# An antibody against the helical face of an HPt domain

A lysine stood out on this helical face, a long basic side chain with acidic and hydrophobic neighbours. The target was an HPt domain-containing protein from Candidatus Marinimicrobia, possibly one domain of a larger chain, and the binder was an antibody Fv. All structures and binding outcomes here were computer predictions, not measurements.

Target: MTEDYLNDPEFIIIRREYLDDLRAKAPENLASAQAGNFEPVRTFGHNLKGNGTSFGFQRISELGADIEKAAIEGAQDILLDRLPKLIEFLGEVTL

Starting Fv: VH: EVQLVESGGGLVQPGGSLRLSCAASEFTISTVSMSWVRQAPGKGLEWVSVIYIGSVTSYADSVKGRFTISRDNSKNTLYLQMNSLRAEDTGVYYCARENAFYFLYWGQGTLVTVSS VL: DIQMTQSPSSLSASVGDRVTITCQASQDLGNYLNWYQQKPGKAPKLLIFDTKILQTGVPSRFSASGSGTDFTFTISSLQPEDIATYYCHQDFYSPSTFGQGTRLEIK

Backbone model:
């Protein structure tokens, strides 16, 4: 798969904004999952699943699918594994 | 450079306790997930425990209820408190930093020997 | 728990040989499989992550491929310094699990 469009300077700015938004939201969603409040986490997972690959981050979409499913099922233990791993990934990605 | 240095291993009798330490440098231990991984003599690697970002913990079934992972952020140090030790707990204990889905940074390990 | 089975458990090969190690997972991992090298008395060293991506500083004679449940690790031309035990590893699902290891010796 060619990814030349992902390196377009204007799209890199949008991709950085996407990452920065997720960096702000992921810790809030971890706290929600710890508190047993799964509805905002379901929405967050749904959006990650749908958007990650389009921004060039297949890993984000895959984590998002797991997060959405776990939130629907009320599987708090899975959320407390998945969300820290998303946060770590977001901290290591650079554009 | 990132470094992880384990200490606290030694010889202990069955039923005894040890506390392992892992001093971290060049990163802040509270901003990542940290694991302990062990290796019995002549055997493979076995994950033992993780402390996640947000301080949620998880343990391998073989150590649950006997081992406690923790960290002291003021000392930038990870700990493993090992109680009710058994012969099968013998091995080299490594601390490792999680890098999303793999362990990039490892300590050199500390040997724990559980023997009468 | 995801069980990881490596084949072979041990092998001997000559300098310059092509060496292949396989890893089979009990569940679909997608592409979330890693390979480590461990030399005697040392900590494991990450060689390859996410199935096929070489860690910085790893020689190009190392490569890997696969997906799902079946993964392959290859040394294209074995060197004397490659004596080690090699482990496959997954950390995408909890608990983190390793293969049993493949001990590689050079004749």
């Amino acid at each position: 798969m060619t990814e030349d469009y992902l390196n377009d300077p204007e799209f890199i700015i949008i991709r950085r904004e996407y990452l920065d938004d997720l960096r702000a939201k992921a810790p809030e969603n971890l706290a929600s999952a710890q508190a047993g409040n799964f509805e905002p986490v379901r929405t967050f997972g749904h959006n990650l699943k749908g958007n990650g690959t389009s921004f060039g981050f297949q890993r984000i979409s895959e984590l998002g699918a797991d997060i959405e499913k776990a939130a629907i099922e009320g599987a708090q233990d899975i959320l407390l594994d998945r969300l820290p791993k998303l946060i770590e990934f977001l901290g290591e990605v650079t554009l | 450079e990132v470094q992880l240095v384990e200490s606290g291993g030694g010889l202990v009798q069955p039923g005894g306790s040890l506390r392992l330490s892992c001093a971290a440098s060049e990163f802040t231990i509270s901003t990542v997930s940290m694991s302990w991984v062990r290796q019995a003599p002549g055997k493979g690697l076995e994950w033992v425990s993780v402390i996640y970002i947000g301080s949620v913990t998880s343990y391998a079934d073989s150590v649950k209820g006997r081992f406690t992972i923790s960290r002291d952020n003021s000392k930038n140090t990870l700990y493993l408190q090992m109680n009710s030790l058994r012969a099968e707990d013998t091995g080299v204990y490594y601390c490792a930093r999680e890098n999303a889905f793999y362990f990039l940074y490892w300590g050199q390990g500390t040997l724990v020997t559980v023997s009468s | 728990d995801i069980q990881m089975t490596q084949s072979p458990s041990s092998l001997s090969a000559s300098v310059g040989d092509r060496v292949t190690i396989t890893c089979q997972a009990s569940q679909d991992l997608g592409n979330y499989l890693n390979w480590y090298q461990q030399k005697p008395g040392k900590a494991p060293k990450l060689l390859i992550f996410d199935t096929k991506i070489l860690q910085t500083g790893v020689p190009s004679r190392f490569s890997a491929s696969g997906s799902g449940t079946d993964f392959t690790f290859t040394i294209s031309s074995l060197q004397p310094e490659d004596i080690a035990t090699y482990y496959c590893h997954q950390d995408f699902y909890s608990p983190s699990t390793f293969g049993q290891g493949t001990r590689l010796e050079i004749k």

Binder residues carry HC or LC for the heavy or light chain, numbered sequentially along each rather than by an antibody scheme. Residues without a prefix belong to the target.

In the starting model, that lysine, Lys85, lay against HC Phe101 and formed a salt bridge with LC Asp91. HC CDR2 covered the stretch from Gln34 to Asp81 and Pro84, while the light chain met Arg59, Glu62 and Arg82. Each step was compared with the best design so far.

## From Asp81 to the edges of the heavy chain

The first step combined HC Y52K, HC R97K and LC F92Y, and predicted binding was greatly improved. HC Lys52 still lay against Asp81 and Pro84, but replaced the tyrosine's hydrogen bond to Asp81 with a salt bridge. HC Lys97 paired with Glu92, which the arginine had only grazed. LC Tyr92 kept the packing and backbone hydrogen bond at Arg82 but lost Leu63. All three mutations were carried forward, though this step could not divide the credit.

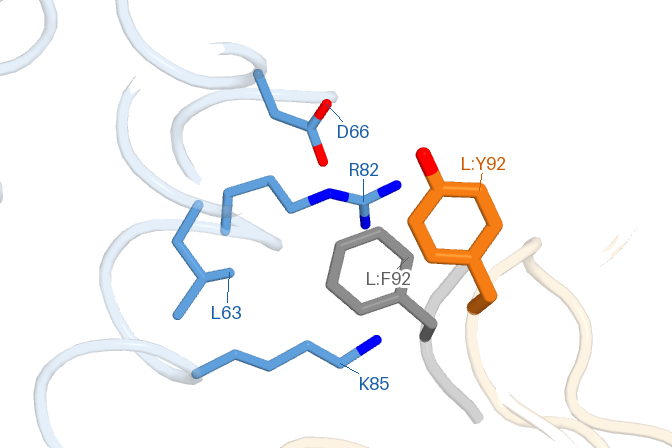
LC F92Y near Leu63, Asp66, Arg82 and Lys85, with the old side chain gray, the new one orange and target residues blue. Only one of the repeated predictions is pictured each time, with dashes for its possible hydrogen bonds; the discussion ignores those that don't recur across predictions.

Reverting one of them, HC K52Y, came out behind in the prediction. The Asp81 salt bridge became a hydrogen bond again, and HC Ile53 lost Pro84. Contacts gained elsewhere did not compensate, suggesting that this aspartate preferred a charged partner. The lysine stayed.

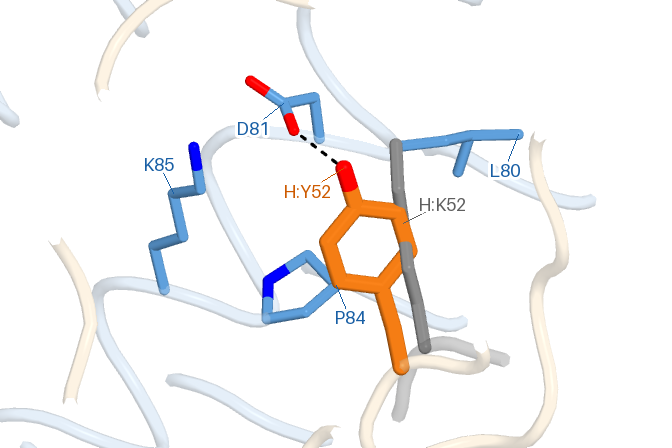
HC K52Y beside Leu80, Asp81, Pro84 and Lys85.

HC N99H, in CDR3, was predicted to diminish binding sharply. Histidine packed against Glu92 and hydrogen-bonded to it just as asparagine had, while LC Tyr32 lost its packing with Arg59. The ring may have strained the loop, but the contacts did not explain so large a drop.

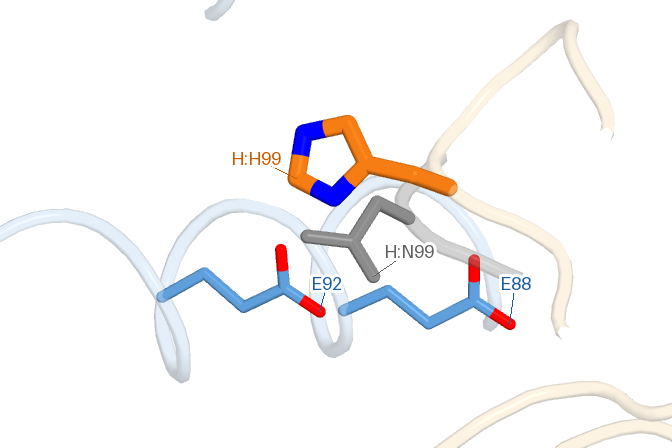
HC N99H near Glu88 and Glu92.

With HC V56I, predicted binding was improved, and the mutation was kept. Both side chains rested against Leu80, so no new partner accounted for the gain. The extra methyl group probably filled this hydrophobic edge a little more fully.

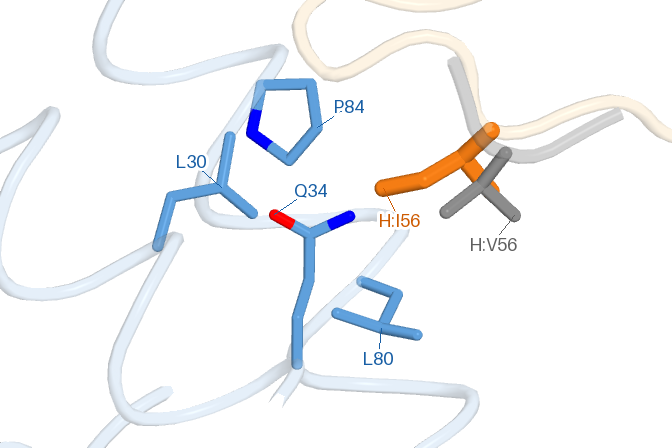
HC V56I among Leu30, Gln34, Leu80 and Pro84.

## The light-chain contacts and the flanks of the site

HC S33L, LC Y32K and LC Y92T together came out far behind in the prediction. The antibody shifted on the target. LC Lys32 lost the tyrosine's hydrogen bonds to Arg59 and Glu62 and only brushed Asp66. LC Thr92 gave up Arg82 and a hydrogen bond to Asp66 that the tyrosine had by then been making. HC Leu33 found no stable partner. Removing both tyrosines plausibly unseated the light chain, although the effects were entangled.

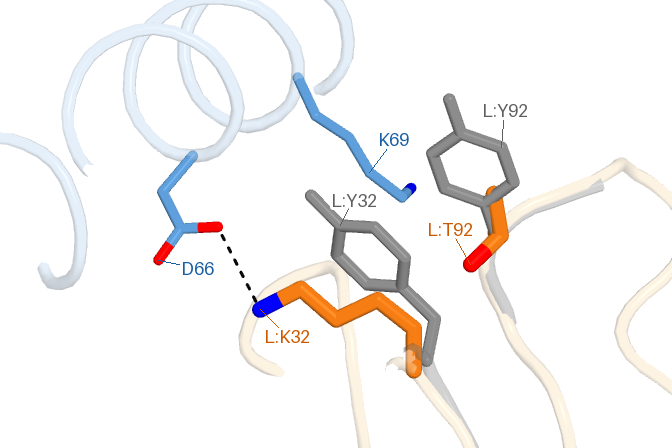
LC Y92T and LC Y32K near Asp66 and Lys69, with the old binder laid onto the new pose.

Predicted binding was also greatly reduced by HC E98Q, LC Y32R and LC D50N. The variant could not be placed reliably, so its contacts were unknown. Before, LC Asp50 had paired with Arg59, LC Tyr32 had bonded to Arg59 and Glu62, and HC Glu98 had sat near Glu88. Removing an acid and adding a base beside Arg59 may have turned attraction into repulsion.

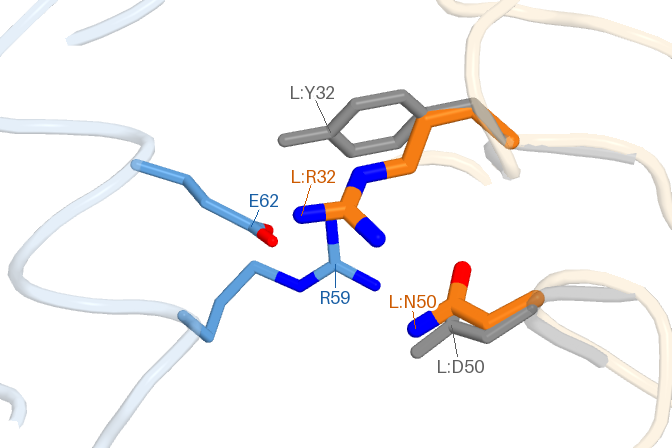
LC Y32R and LC D50N near Arg59 and Glu62, with the variant laid onto the earlier design's pose.

HC S33E was predicted to weaken binding severely. The CDR1 serine had only skimmed Pro84 and Glu88. Glutamate reached Lys85 and formed a salt bridge, but also brought its charge close to Asp81, and contacts with Gln34 and Leu63 were lost elsewhere. Repulsion and crowding apparently outweighed the new ion pair.

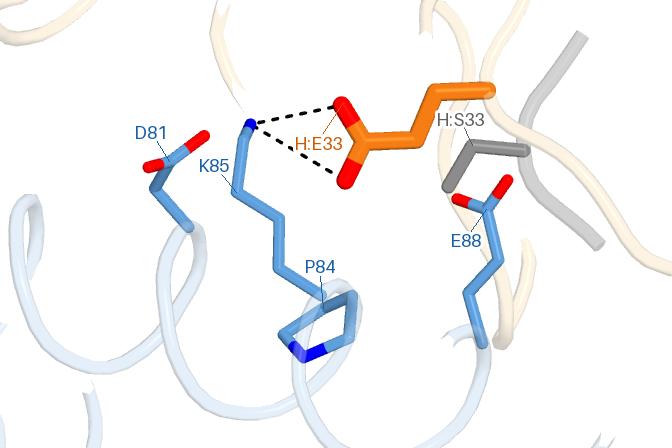
HC S33E among Asp81, Pro84, Lys85 and Glu88.

In CDR2, HC G54N fell far behind in the prediction. Glycine had hydrogen-bonded to Gln34 through its backbone. Asparagine also bonded to Gln34 and added packing against Leu30, but neighbouring HC Ile53 lost Glu88. The turn may have needed glycine's small size or backbone freedom.

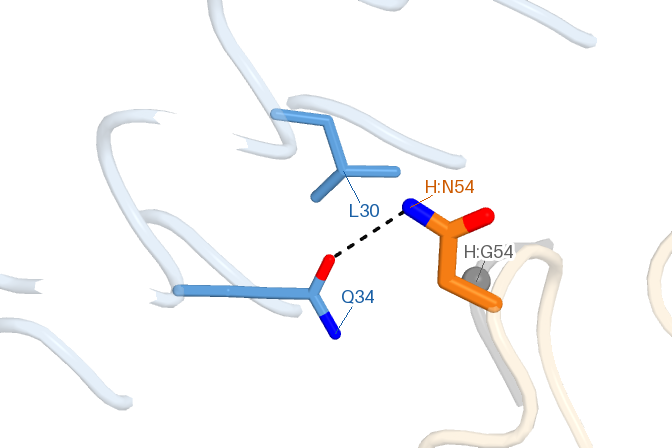
HC G54N beside Leu30 and Gln34.

LC Y92T, now on its own, greatly reduced predicted binding. The backbone hydrogen bond to Arg82 survived, but the packing against that arginine and the hydrogen bond to Asp66 disappeared. Threonine's hydroxyl presumably could not stand in for one held at the end of an aromatic ring.

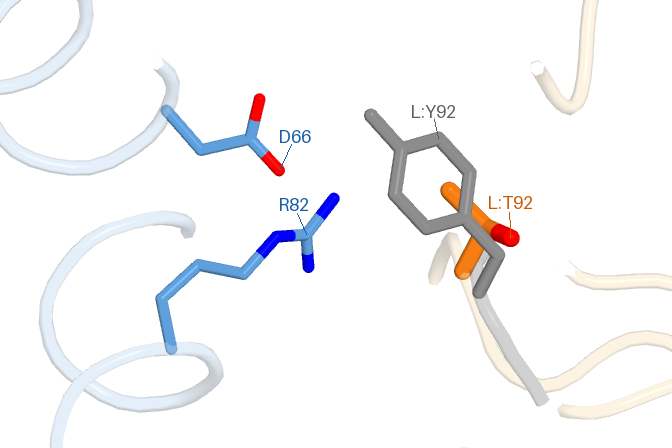
LC Y92T near Asp66 and Arg82.

## The CDR3 loops around Lys85

HC A100W was predicted to boost binding and joined the best design so far. Alanine had made only glancing contact with Lys85 and Glu88. Tryptophan lay against Arg59 and Leu63, and its backbone hydrogen-bonded to Lys85. A broad indole suits both a leucine and the flat face of an arginine, which probably outweighed the loss of HC Phe101's contact with Leu63 and HC Gly54's bond to Gln34.

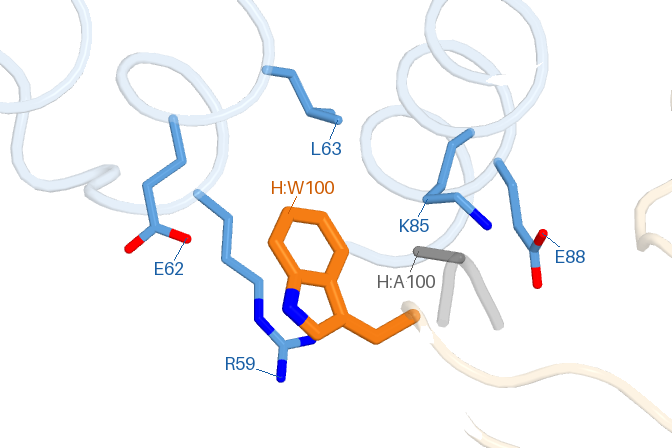
HC A100W among Arg59, Glu62, Leu63, Lys85 and Glu88.

Next door, HC F101D came out far behind in the prediction. Phenylalanine had rested against Arg82 and Lys85, whereas aspartate scarcely reached Arg59 and Lys85 and formed no salt bridge. These basic residues seemed to offer a packing surface, probably their long aliphatic stems, that a short acid could not use.

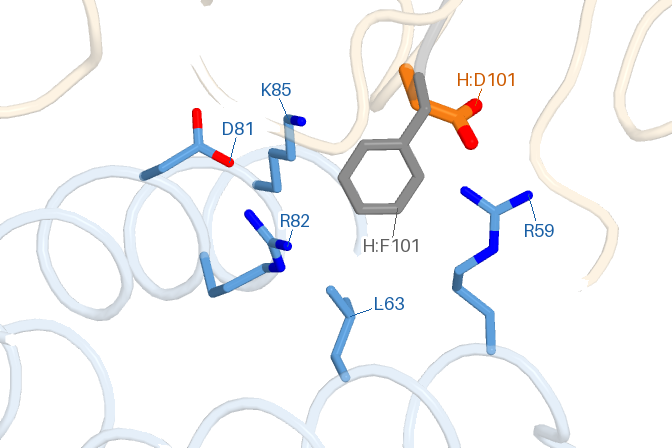
HC F101D among Arg59, Leu63, Asp81, Arg82 and Lys85.

Predicted binding was reduced by LC Y92N. Asparagine kept the backbone bond to Arg82 and added a side-chain one, but lost the Asp66 hydrogen bond and the packing against both residues. As with threonine, a small polar group seemed a poor substitute for the ring.

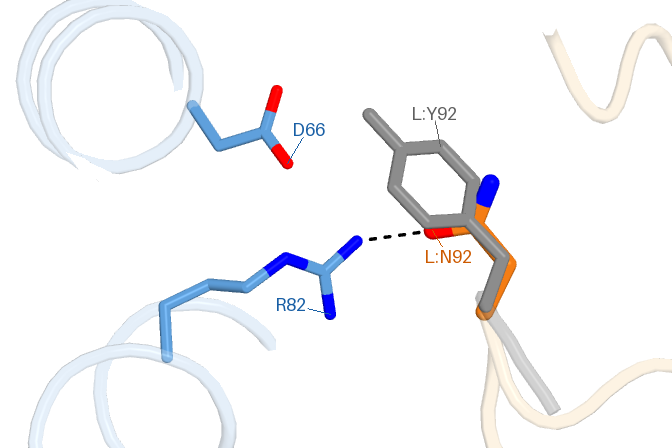
LC Y92N near Asp66 and Arg82.

HC K97L was predicted to diminish binding greatly. By this stage the lysine only grazed Glu88, and leucine had no lasting target contact, while HC Ile53 lost Pro84. Direct contacts explained little. A positive charge near the acidic patch, or support for the base of CDR3, may have mattered.

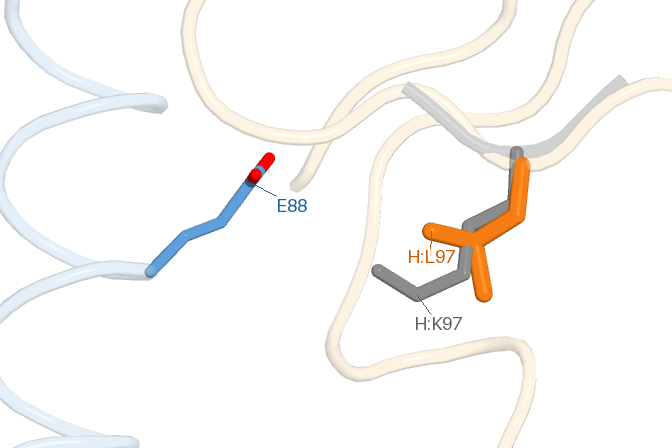
HC K97L near Glu88.

The combination of HC T28S, HC E98F and LC S96P came out behind in the prediction. HC positions 28 and LC 96 had no stable target contact before or after. HC Glu98 had formed a salt bridge with Lys85 despite lying near Asp81, and phenylalanine engaged neither. That lost pair was a plausible cause, though the proline could also have altered its loop.

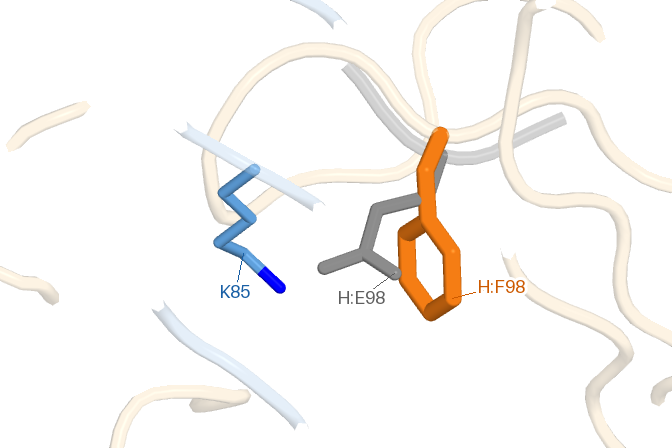
HC E98F near Lys85.

## Across the site and along its rim

With HC G54L, HC F101Y and LC Y32E, predicted binding was reduced. HC Tyr101 gained hydrogen bonds to Asp81 and Arg82. HC Leu54 reached Leu30, but HC Ile53 and HC Ile56 lost Glu88 and Leu80, respectively. LC Glu32 replaced a hydrogen bond to Glu62 with a like-charge encounter. That repulsion or a disturbed CDR2 could have been responsible, leaving the tyrosine's own value unresolved.

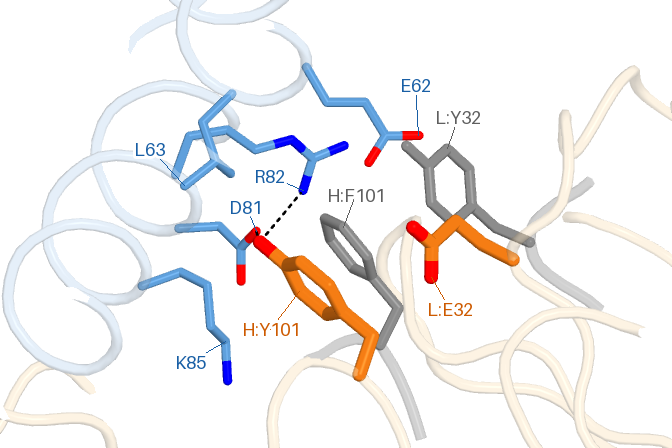
HC F101Y and LC Y32E among Glu62, Leu63, Asp81, Arg82 and Lys85.

LC Y93R left predicted binding essentially unchanged and was not kept. Both side chains only brushed Ile78, consistent with a tolerant position on the rim.

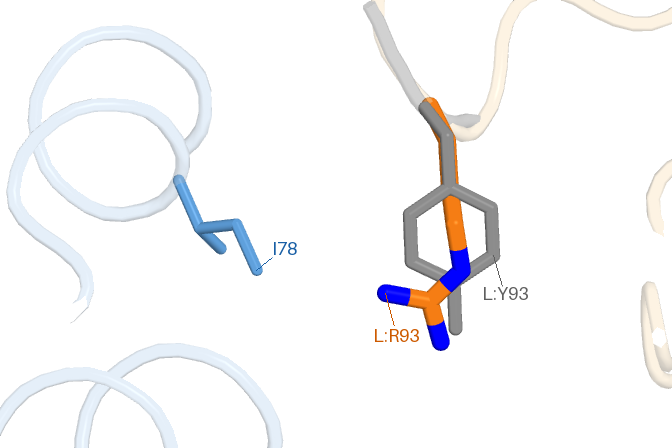
LC Y93R beside Ile78.

HC T31N came out about level in the prediction and was also set aside. Threonine and asparagine each made only marginal contact with Glu88, so little was at stake.

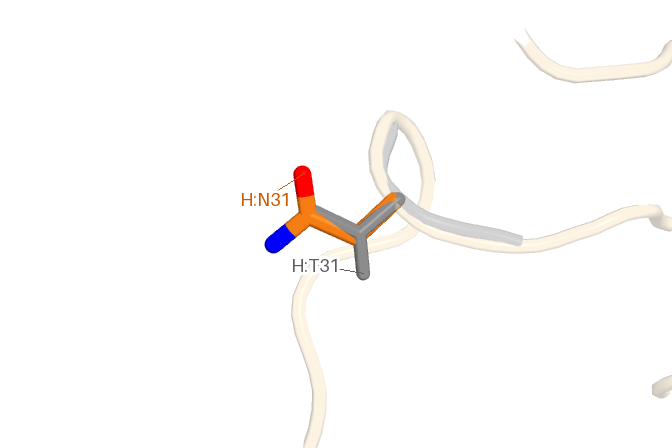
HC T31N, with no target residue close enough to be drawn.

## What the target wants

The best design overall carried HC Y52K, V56I, R97K and A100W with LC F92Y. It came out far ahead of the start in the prediction, with a confidently modelled interface.

Final Fv: VH: EVQLVESGGGLVQPGGSLRLSCAASEFTISTVSMSWVRQAPGKGLEWVSVIKIGSITSYADSVKGRFTISRDNSKNTLYLQMNSLRAEDTGVYYCAKENWFYFLYWGQGTLVTVSS VL: DIQMTQSPSSLSASVGDRVTITCQASQDLGNYLNWYQQKPGKAPKLLIFDTKILQTGVPSRFSASGSGTDFTFTISSLQPEDIATYYCHQDYYSPSTFGQGTRLEIK

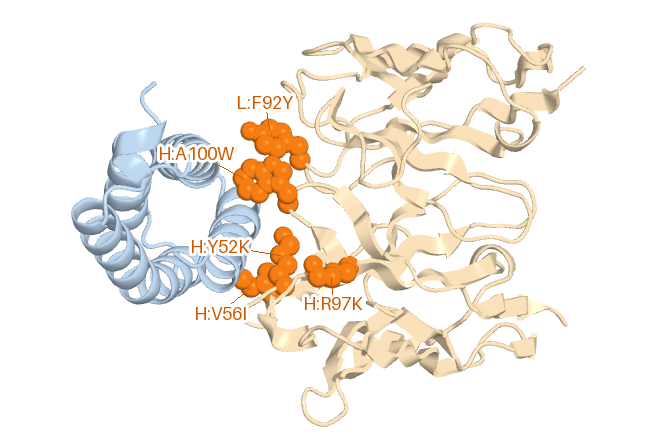
The final complex, with the target pale blue, the binder pale orange and side chains that differ from the start as orange spheres.

The predictions favored aromatic rings against the target's basic side chains: HC Trp100 over Arg59 and Leu63, HC Phe101 against Arg82 and Lys85, and LC Tyr92 spanning Arg82 and Asp66. They favored HC Lys52 opposite Asp81 and HC Ile56 at the Leu80 edge, alongside HC Ile53 over Pro84 and Ile87. HC Gly54, Lys97 and Asn99 were best retained, for less evident reasons. The case for HC Glu98 at Lys85 and LC Tyr32 at Glu62 rested only on combined mutations, while HC 31 and LC 93 tolerated the substitutions tried.

The predictions disfavored trading the rings at HC 101 and LC 92 for small polar groups, putting an acid at HC 33 beside Asp81, and enlarging HC 54. On this mixed-charge surface, a new hydrogen bond or salt bridge was not enough when the surrounding packing suffered.